# Side-chain swaps in a minibinder against MafB

The binder covers a patch of the bacterial protein MafB made of a helix with two exposed leucines, the loops at either end, and a nearby stretch of strand and loop. Polar side chains, many of them asparagines, surround the leucines.

Target sequence: MPEKTVVNQPVGLGSTGRTIPNNLNEKLAMEQALSNPAVGRSLDIPMTDSRWPASDGWVKMSQNINGIEIHYLRNTNTGAVDDFKFK

Starting design, a 64-residue minibinder: QSVYERFFLWLRSKGVSRRMANMVLGTAKQTVRDTGKSPEVIIARLKRIIEAEPNKKFYYSYDD

Computed backbone of the complex, before any changes:
């Protein structure tokens, strides 16, 4: 059963990775990524999950904050973000 | 004393280990570089998050 990740985000199969930080540095890195999603780098990886269709504007994004790799999704048409996780 | 040196000492005063405090400084510095916001603004936000953290195990790295 896929895990639902956030009550106020688009609903789907949940996170595709770890969402729970292991220490203070990871917690702060995730908080930073959540606060500044536009500074991330788009990944050239196709969207394959129908919850976030590329045709609606969804792209995969990445930030690396002090060695902590965080991936998420961003809708380039609306600015919405979803599915933040550690990698 | 730079703003980062003061932040390090503040982290230590809250019980954050030396190793974890150094990691947090690195994160703060990169956030400033990536956002262009002032160090004082970034540090103030991080202090609020840290003071709200209930799990004090987070204050240590694995190797502390």
């Amino acid at each position: 059963m896929p895990e639902k990740t956030v009550v106020n985000q688009p609903v789907g199969l949940g996170s595709t990775g770890r969402t729970i930080p292991n220490n203070l540095n990871e917690k702060l890195a995730m908080e930073q990524a959540l606060s500044n999603p536009a500074v991330g780098r788009s990944l050239d990886i196709p969207m394959t999950d129908s919850r976030w269709p590329a045709s609606d504007g969804w792209v995969k994004m990445s930030q690396n904050i002090n060695g902590i790799e965080i991936h998420y999704l961003r809708n380039t048409n609306t600015g919405a973000v979803d599915d933040f996780k550690f990698k | 004393q730079s703003v980062y040196e003061r932040f390090f000492l503040w982290l230590r005063s809250k019980g954050v280990s030396r190793r974890m405090a150094n990691m947090v400084l690195g994160t703060a510095k990169q956030t400033v570089r990536d956002t262009g916001k002032s160090p004082e603004v970034i540090i103030a936000r991080l202090k609020r998050i840290i003071e709200a953290e209930p799990n004090k195990k987070f204050y240590y790295s694995y190797d502390d």

Nothing here is measured: all structures and effects on binding are computed. Each round starts from the best design so far and is compared with it.

## Round 1: valine 24 to leucine

What does one more carbon do at this position in the binder's second helix?

Prediction: The swap is disfavored by the calculation, and valine stays. Binder Val24 rests against target Leu24 and Leu28. Leucine keeps both contacts and also reaches target Asn25, so lost contact is not the explanation. The larger side chain may fit the space less comfortably.

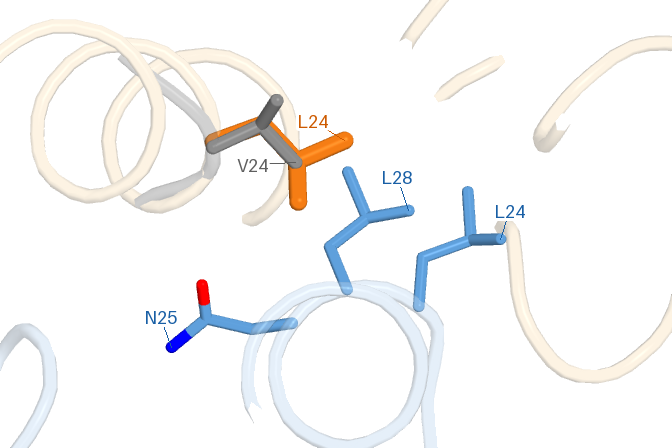
Valine 24 to leucine, with the old side chain gray, the new one orange, and target Leu24, Asn25 and Leu28 blue. Here and below, any dashes link polar atoms that lie close in one sampled model; some don't hold up in repeat predictions, and the text doesn't count them.

## Round 2: valine 24 to tryptophan

How does a large aromatic ring fare here?

Prediction: It scores far below valine and is dropped. The calculation cannot place this variant reliably on the target. Together with the leucine result, this suggests limited room beside target Leu24 and Leu28.

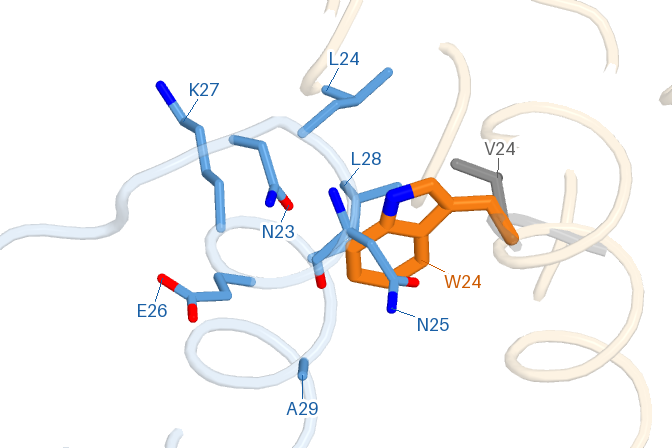
Valine 24 to tryptophan, overlaid on the earlier pose near target Leu24, Asn25 and Leu28.

## Round 3: tyrosine 62 to proline

Does a swap in the binder's tail matter?

Prediction: Predicted affinity rises, and proline is carried forward. The tyrosine has no lasting target contact, and proline only grazes target Asn23. Elsewhere, binder Thr27 gains contact with target Leu28, and binder Arg45 forms a salt bridge with target Glu31. The benefit may be indirect.

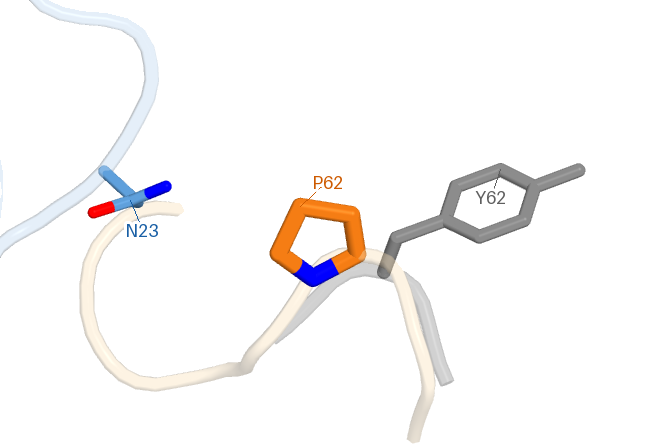
Tyrosine 62 to proline, beside target Asn23.

## Round 4: phenylalanine 58 to methionine

What happens when a flexible chain replaces this loop's ring?

Prediction: Predicted binding is improved, and methionine is kept. Both residues lie against target Pro21, Asn23, Leu24 and Lys27 and share a backbone hydrogen bond with that leucine; only phenylalanine touches target Asn22 in this comparison. Binder Gln30 gains hydrogen bonds to the backbone of target Asn64 and Asn66, while the Arg45 salt bridge disappears. Methionine's flexibility may let the binder settle better.

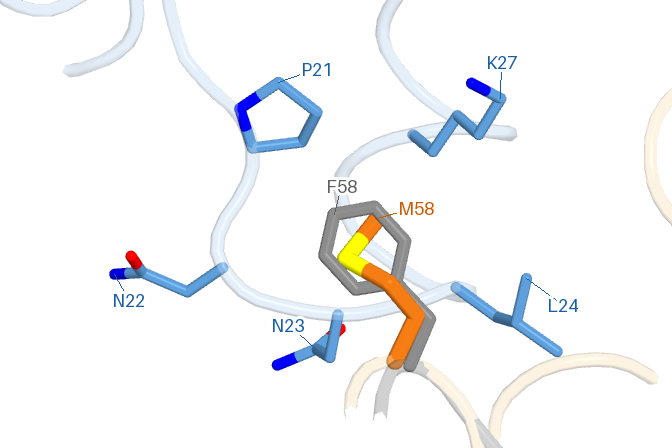
Phenylalanine 58 to methionine, with target Pro21 through Leu24 and Lys27.

## Round 5: glycine 26 to histidine, arginine 45 to valine, leucine 46 to valine, isoleucine 50 to glutamine

What follows from changing both contacting helices together?

Prediction: Predicted affinity falls sharply, and none of the swaps is kept. Binder Ile50 touches target Leu24 and Leu28, whereas glutamine holds neither. Binder Val24 and Ile49 also lose target Leu28, although both new valines touch it and the histidine hydrogen-bonds to target Asn66. Poorer cover of the leucines is a plausible cause, but no swap is isolated.

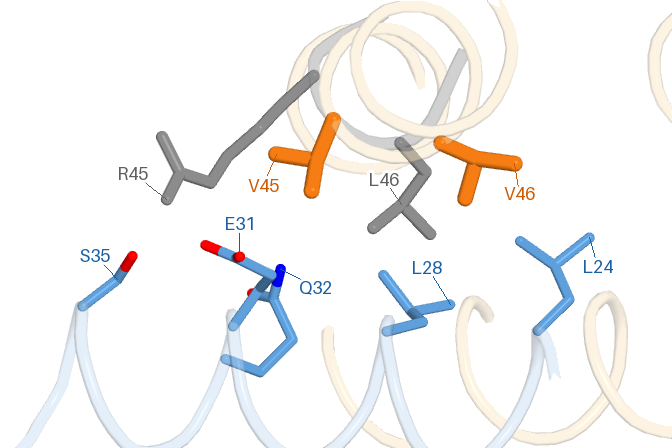
Arginine 45 to valine and leucine 46 to valine, near target Leu24, Leu28 and Glu31.

## Round 6: glutamine 1 to leucine, leucine 46 to asparagine, alanine 52 to lysine, aspartate 63 to tyrosine

How does one interface swap combine with three outside it?

Prediction: The variant scores above the best design so far, and all four swaps carry forward. Binder Asn46 touches target Leu28 as leucine does, and binder Val24 regains target Leu24. The other swapped positions make no stable target contact, so the contacts neither explain the gain well nor single out its source.

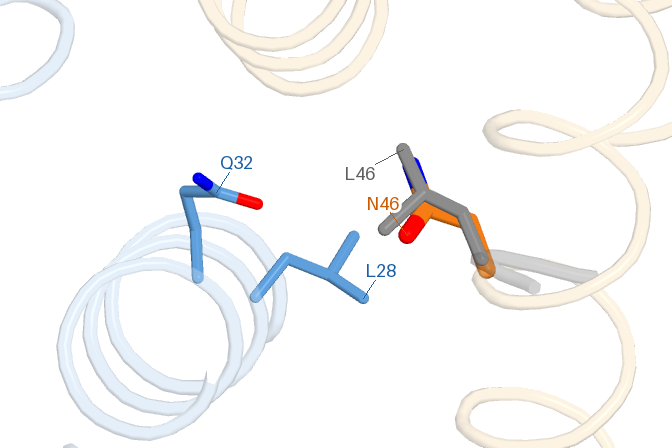
Leucine 46 to asparagine, with target Leu28 and Gln32.

## Round 7: valine 24 to leucine, threonine 35 to valine, isoleucine 50 to glutamine, tyrosine 59 to alanine

What if several partners of target Leu24 change at once?

Prediction: The set is strongly disfavored by the calculation and discarded. Binder Val24, Ile50 and Tyr59 all touch that leucine beforehand; afterward, no dependable bound arrangement emerges. Leucine at binder position 24 is disfavored alone, but its share here is unknown.

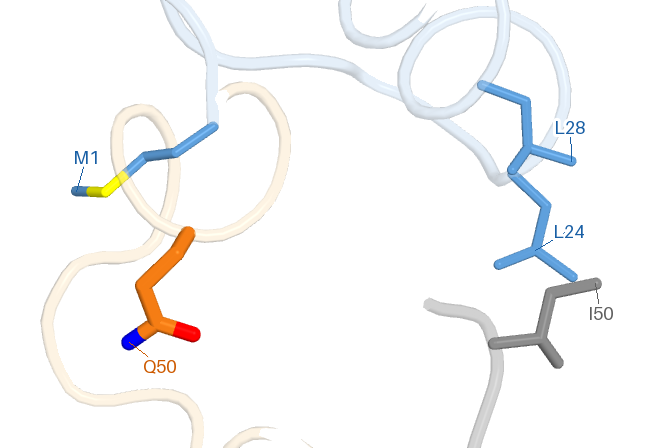
Isoleucine 50 to glutamine, overlaid on the earlier pose near target Leu24 and Leu28.

## Round 8: arginine 45 to phenylalanine

How does a ring compare with a charge in the third helix?

Prediction: Predicted binding is essentially unchanged, so arginine stays. Its hydrogen bonds to target Gln32 and Ser35 give way to ring packing against target Glu31 and Gln32. The two kinds of contact may be worth about the same here.

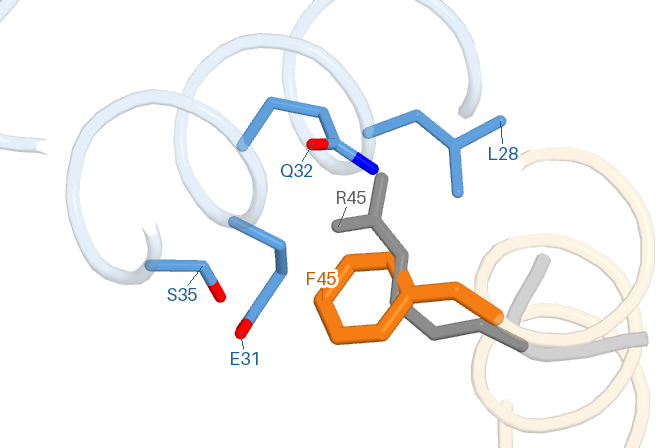
Arginine 45 to phenylalanine, with target Glu31, Gln32 and Ser35.

## Round 9: isoleucine 49 to histidine

What does a more polar side chain do one turn along?

Prediction: It scores about level, and isoleucine remains. Histidine keeps the contacts with target Leu28 and Glu31 but loses Lys27. This partly charged neighborhood may explain why either residue serves.

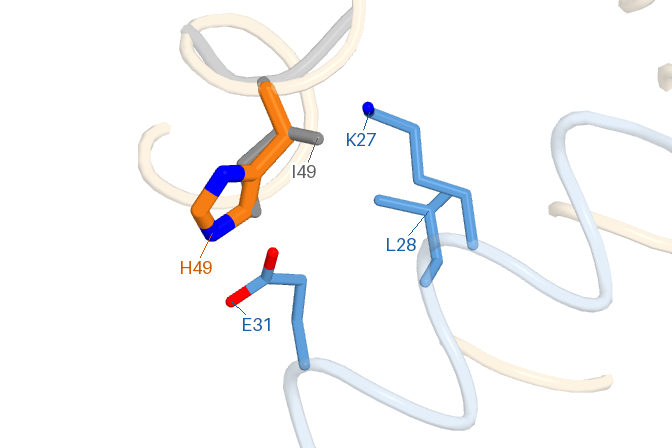
Isoleucine 49 to histidine, with target Lys27, Leu28 and Glu31.

## Round 10: tyrosine 59 to aspartate

How does a short acid fare in this binder loop?

Prediction: Predicted binding is reduced, and tyrosine stays. Its ring lies against target Leu24, which aspartate only brushes, and binder Glu53 loses that leucine too. A charged group is probably poor cover for this nonpolar surface.

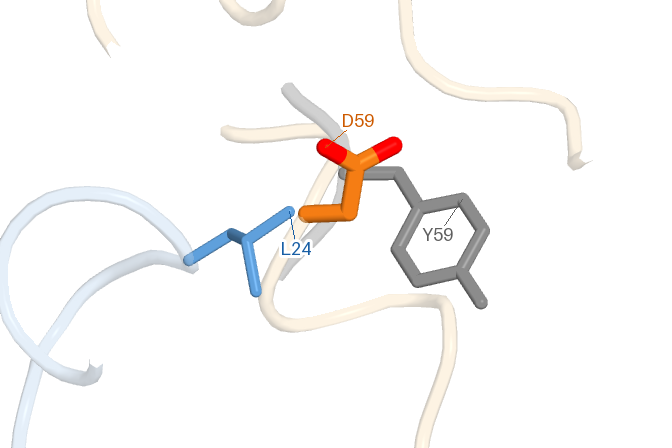
Tyrosine 59 to aspartate, beside target Leu24.

## Round 11: methionine 20 to tryptophan

What does added bulk do early in the second helix?

Prediction: Predicted affinity falls steeply, so methionine is retained. It spans target Asn23, Leu24 and Asn25, whereas tryptophan reaches only the first. The rigid ring seems unable to follow the surface as methionine does.

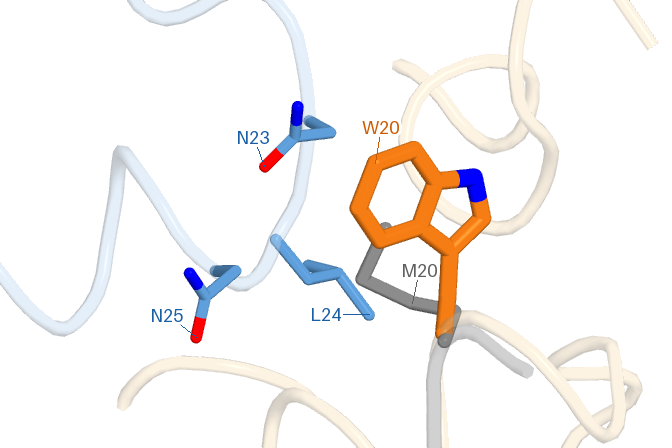
Methionine 20 to tryptophan, with target Asn23, Leu24 and Asn25.

## Round 12: glycine 26 to serine, threonine 31 to glutamate, asparagine 46 to leucine, methionine 58 to tyrosine

How do these swaps across the interface add up?

Prediction: They score far below the best design so far and are dropped. The glutamate adds hydrogen bonds to target Gln32 and Asn36, and the tyrosine adds one to the backbone of target Pro21. Meanwhile, binder Thr27, Arg45 and Glu53 lose interactions with target Leu28, Gln32 and Leu24, respectively. The contacts identify no single cause, but extra hydrogen bonds evidently do not guarantee better predicted binding.

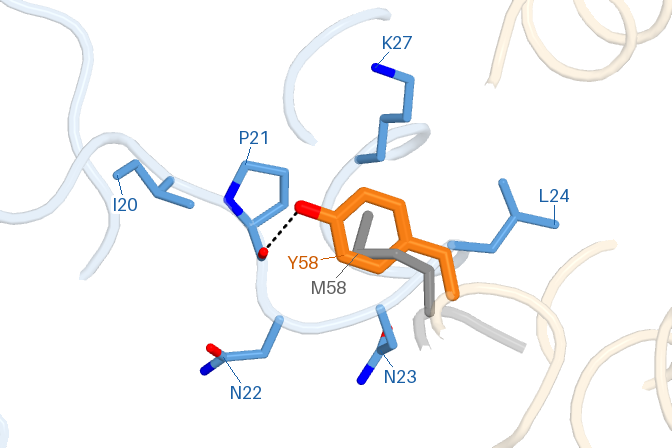
Methionine 58 to tyrosine, with target Ile20 through Leu24 and Lys27.

## Round 13: methionine 23 to asparagine

Does a shorter, polar side chain matter here in the second helix?

Prediction: Predicted affinity holds about steady, and methionine stays. Both residues touch target Asn25 and make a backbone hydrogen bond to target Asn66.

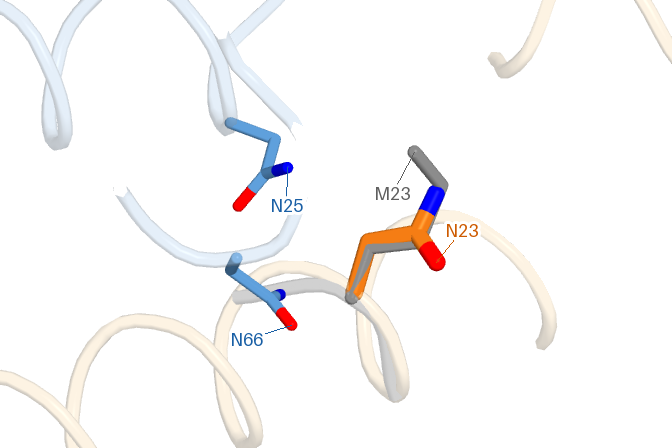
Methionine 23 to asparagine, with target Asn25 and Asn66.

## Round 14: methionine 23 to valine

What about a small, branched one?

Prediction: The calculation has no clear preference, and methionine again stays. Valine preserves the same contacts with target Asn25 and Asn66. A hydrogen bond made through the backbone needs no particular side chain, which may explain the tolerance.

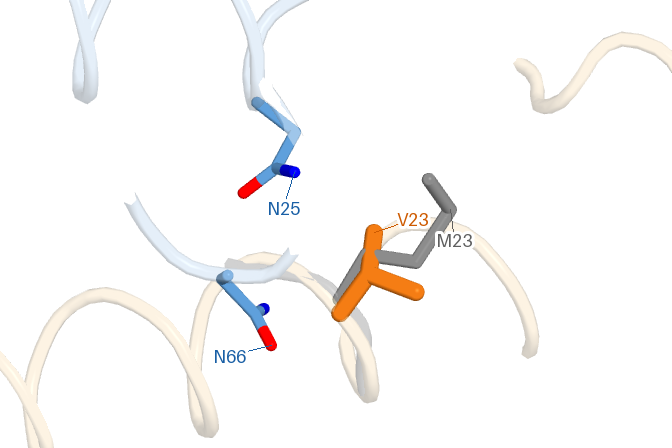
Methionine 23 to valine, with target Asn25 and Asn66.

## Round 15: threonine 31 to glutamate, aspartate 34 to glutamate, arginine 45 to histidine, isoleucine 50 to phenylalanine

What do two glutamates and two rings do together?

Prediction: Predicted binding is greatly reduced, and the set is discarded. The variant's placement is too uncertain to read contacts from. Phenylalanine might crowd target Leu24 and Leu28, or the more negative binder might repel target Glu31, but neither idea is tested separately.

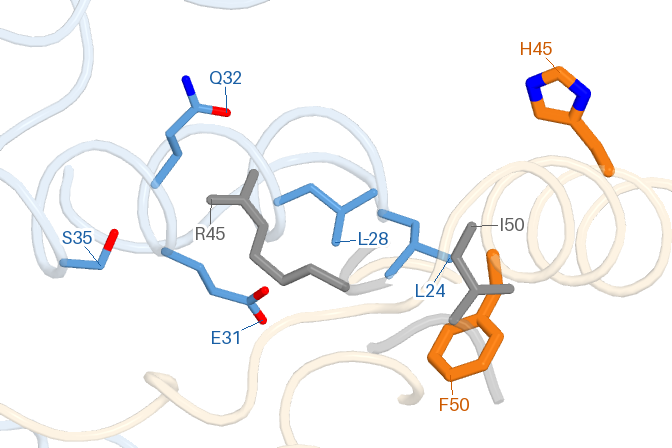
Isoleucine 50 to phenylalanine and arginine 45 to histidine, overlaid on the earlier pose near target Leu24, Leu28 and Gln32.

## Round 16: tyrosine 59 to glutamate

How does a longer acid compare with the ring?

Prediction: It scores below tyrosine, which is kept. Glutamate leaves target Leu24 and only skims target Pro21, and binder Glu53 again loses the leucine. Both acids thus point to a preference for nonpolar contact here.

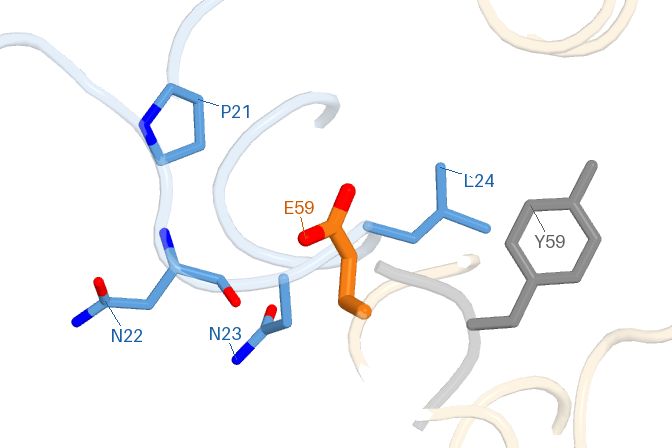
Tyrosine 59 to glutamate, with target Pro21 through Leu24.

## Round 17: proline 62 to asparagine

What does a more flexible residue do in the tail?

Prediction: Predicted binding is about unchanged, and proline stays. Asparagine gives up the faint contact with target Asn23. The gain in round 3 may therefore owe more to removing tyrosine than to adding proline.

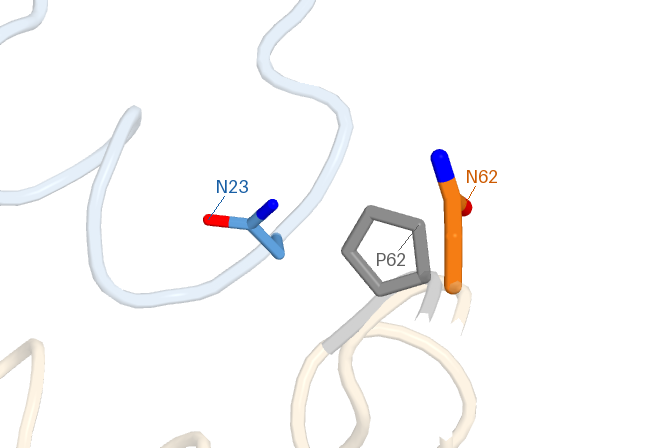
Proline 62 to asparagine, near target Asn23.

## The resulting design

The best design overall comes from round 6 and scores far above the start. It carries glutamine 1 to leucine, leucine 46 to asparagine, alanine 52 to lysine, phenylalanine 58 to methionine, tyrosine 62 to proline and aspartate 63 to tyrosine.

Final sequence: LSVYERFFLWLRSKGVSRRMANMVLGTAKQTVRDTGKSPEVIIARNKRIIEKEPNKKMYYSPYD

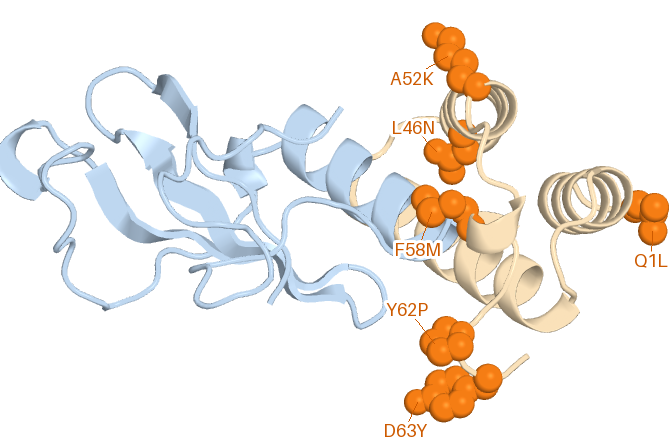
The final complex, with the target pale blue, the binder pale orange and side chains that differ from the start as orange spheres.

## What MafB wants from a binder

The predictions favor well-fitted nonpolar cover for target Leu24 and Leu28. On the binder, that means a small valine at 24, flexible methionines at 20 and 58, and tyrosine rather than an acid at 59. Binder Ile50 probably belongs in this core, though it is only ever replaced alongside other residues.

Around the core, binder Met23, Thr27 and Gln30 hydrogen-bond to target asparagines, and binder Glu53 pairs with target Lys27; of these, only position 23 is varied. Binder positions 23, 45 and 49 tolerate the single swaps tried.

The calculations argue against extra bulk at binder positions 20 and 24, negative charge at 59, and combinations that loosen the cover of the target's leucines, even when they add hydrogen bonds.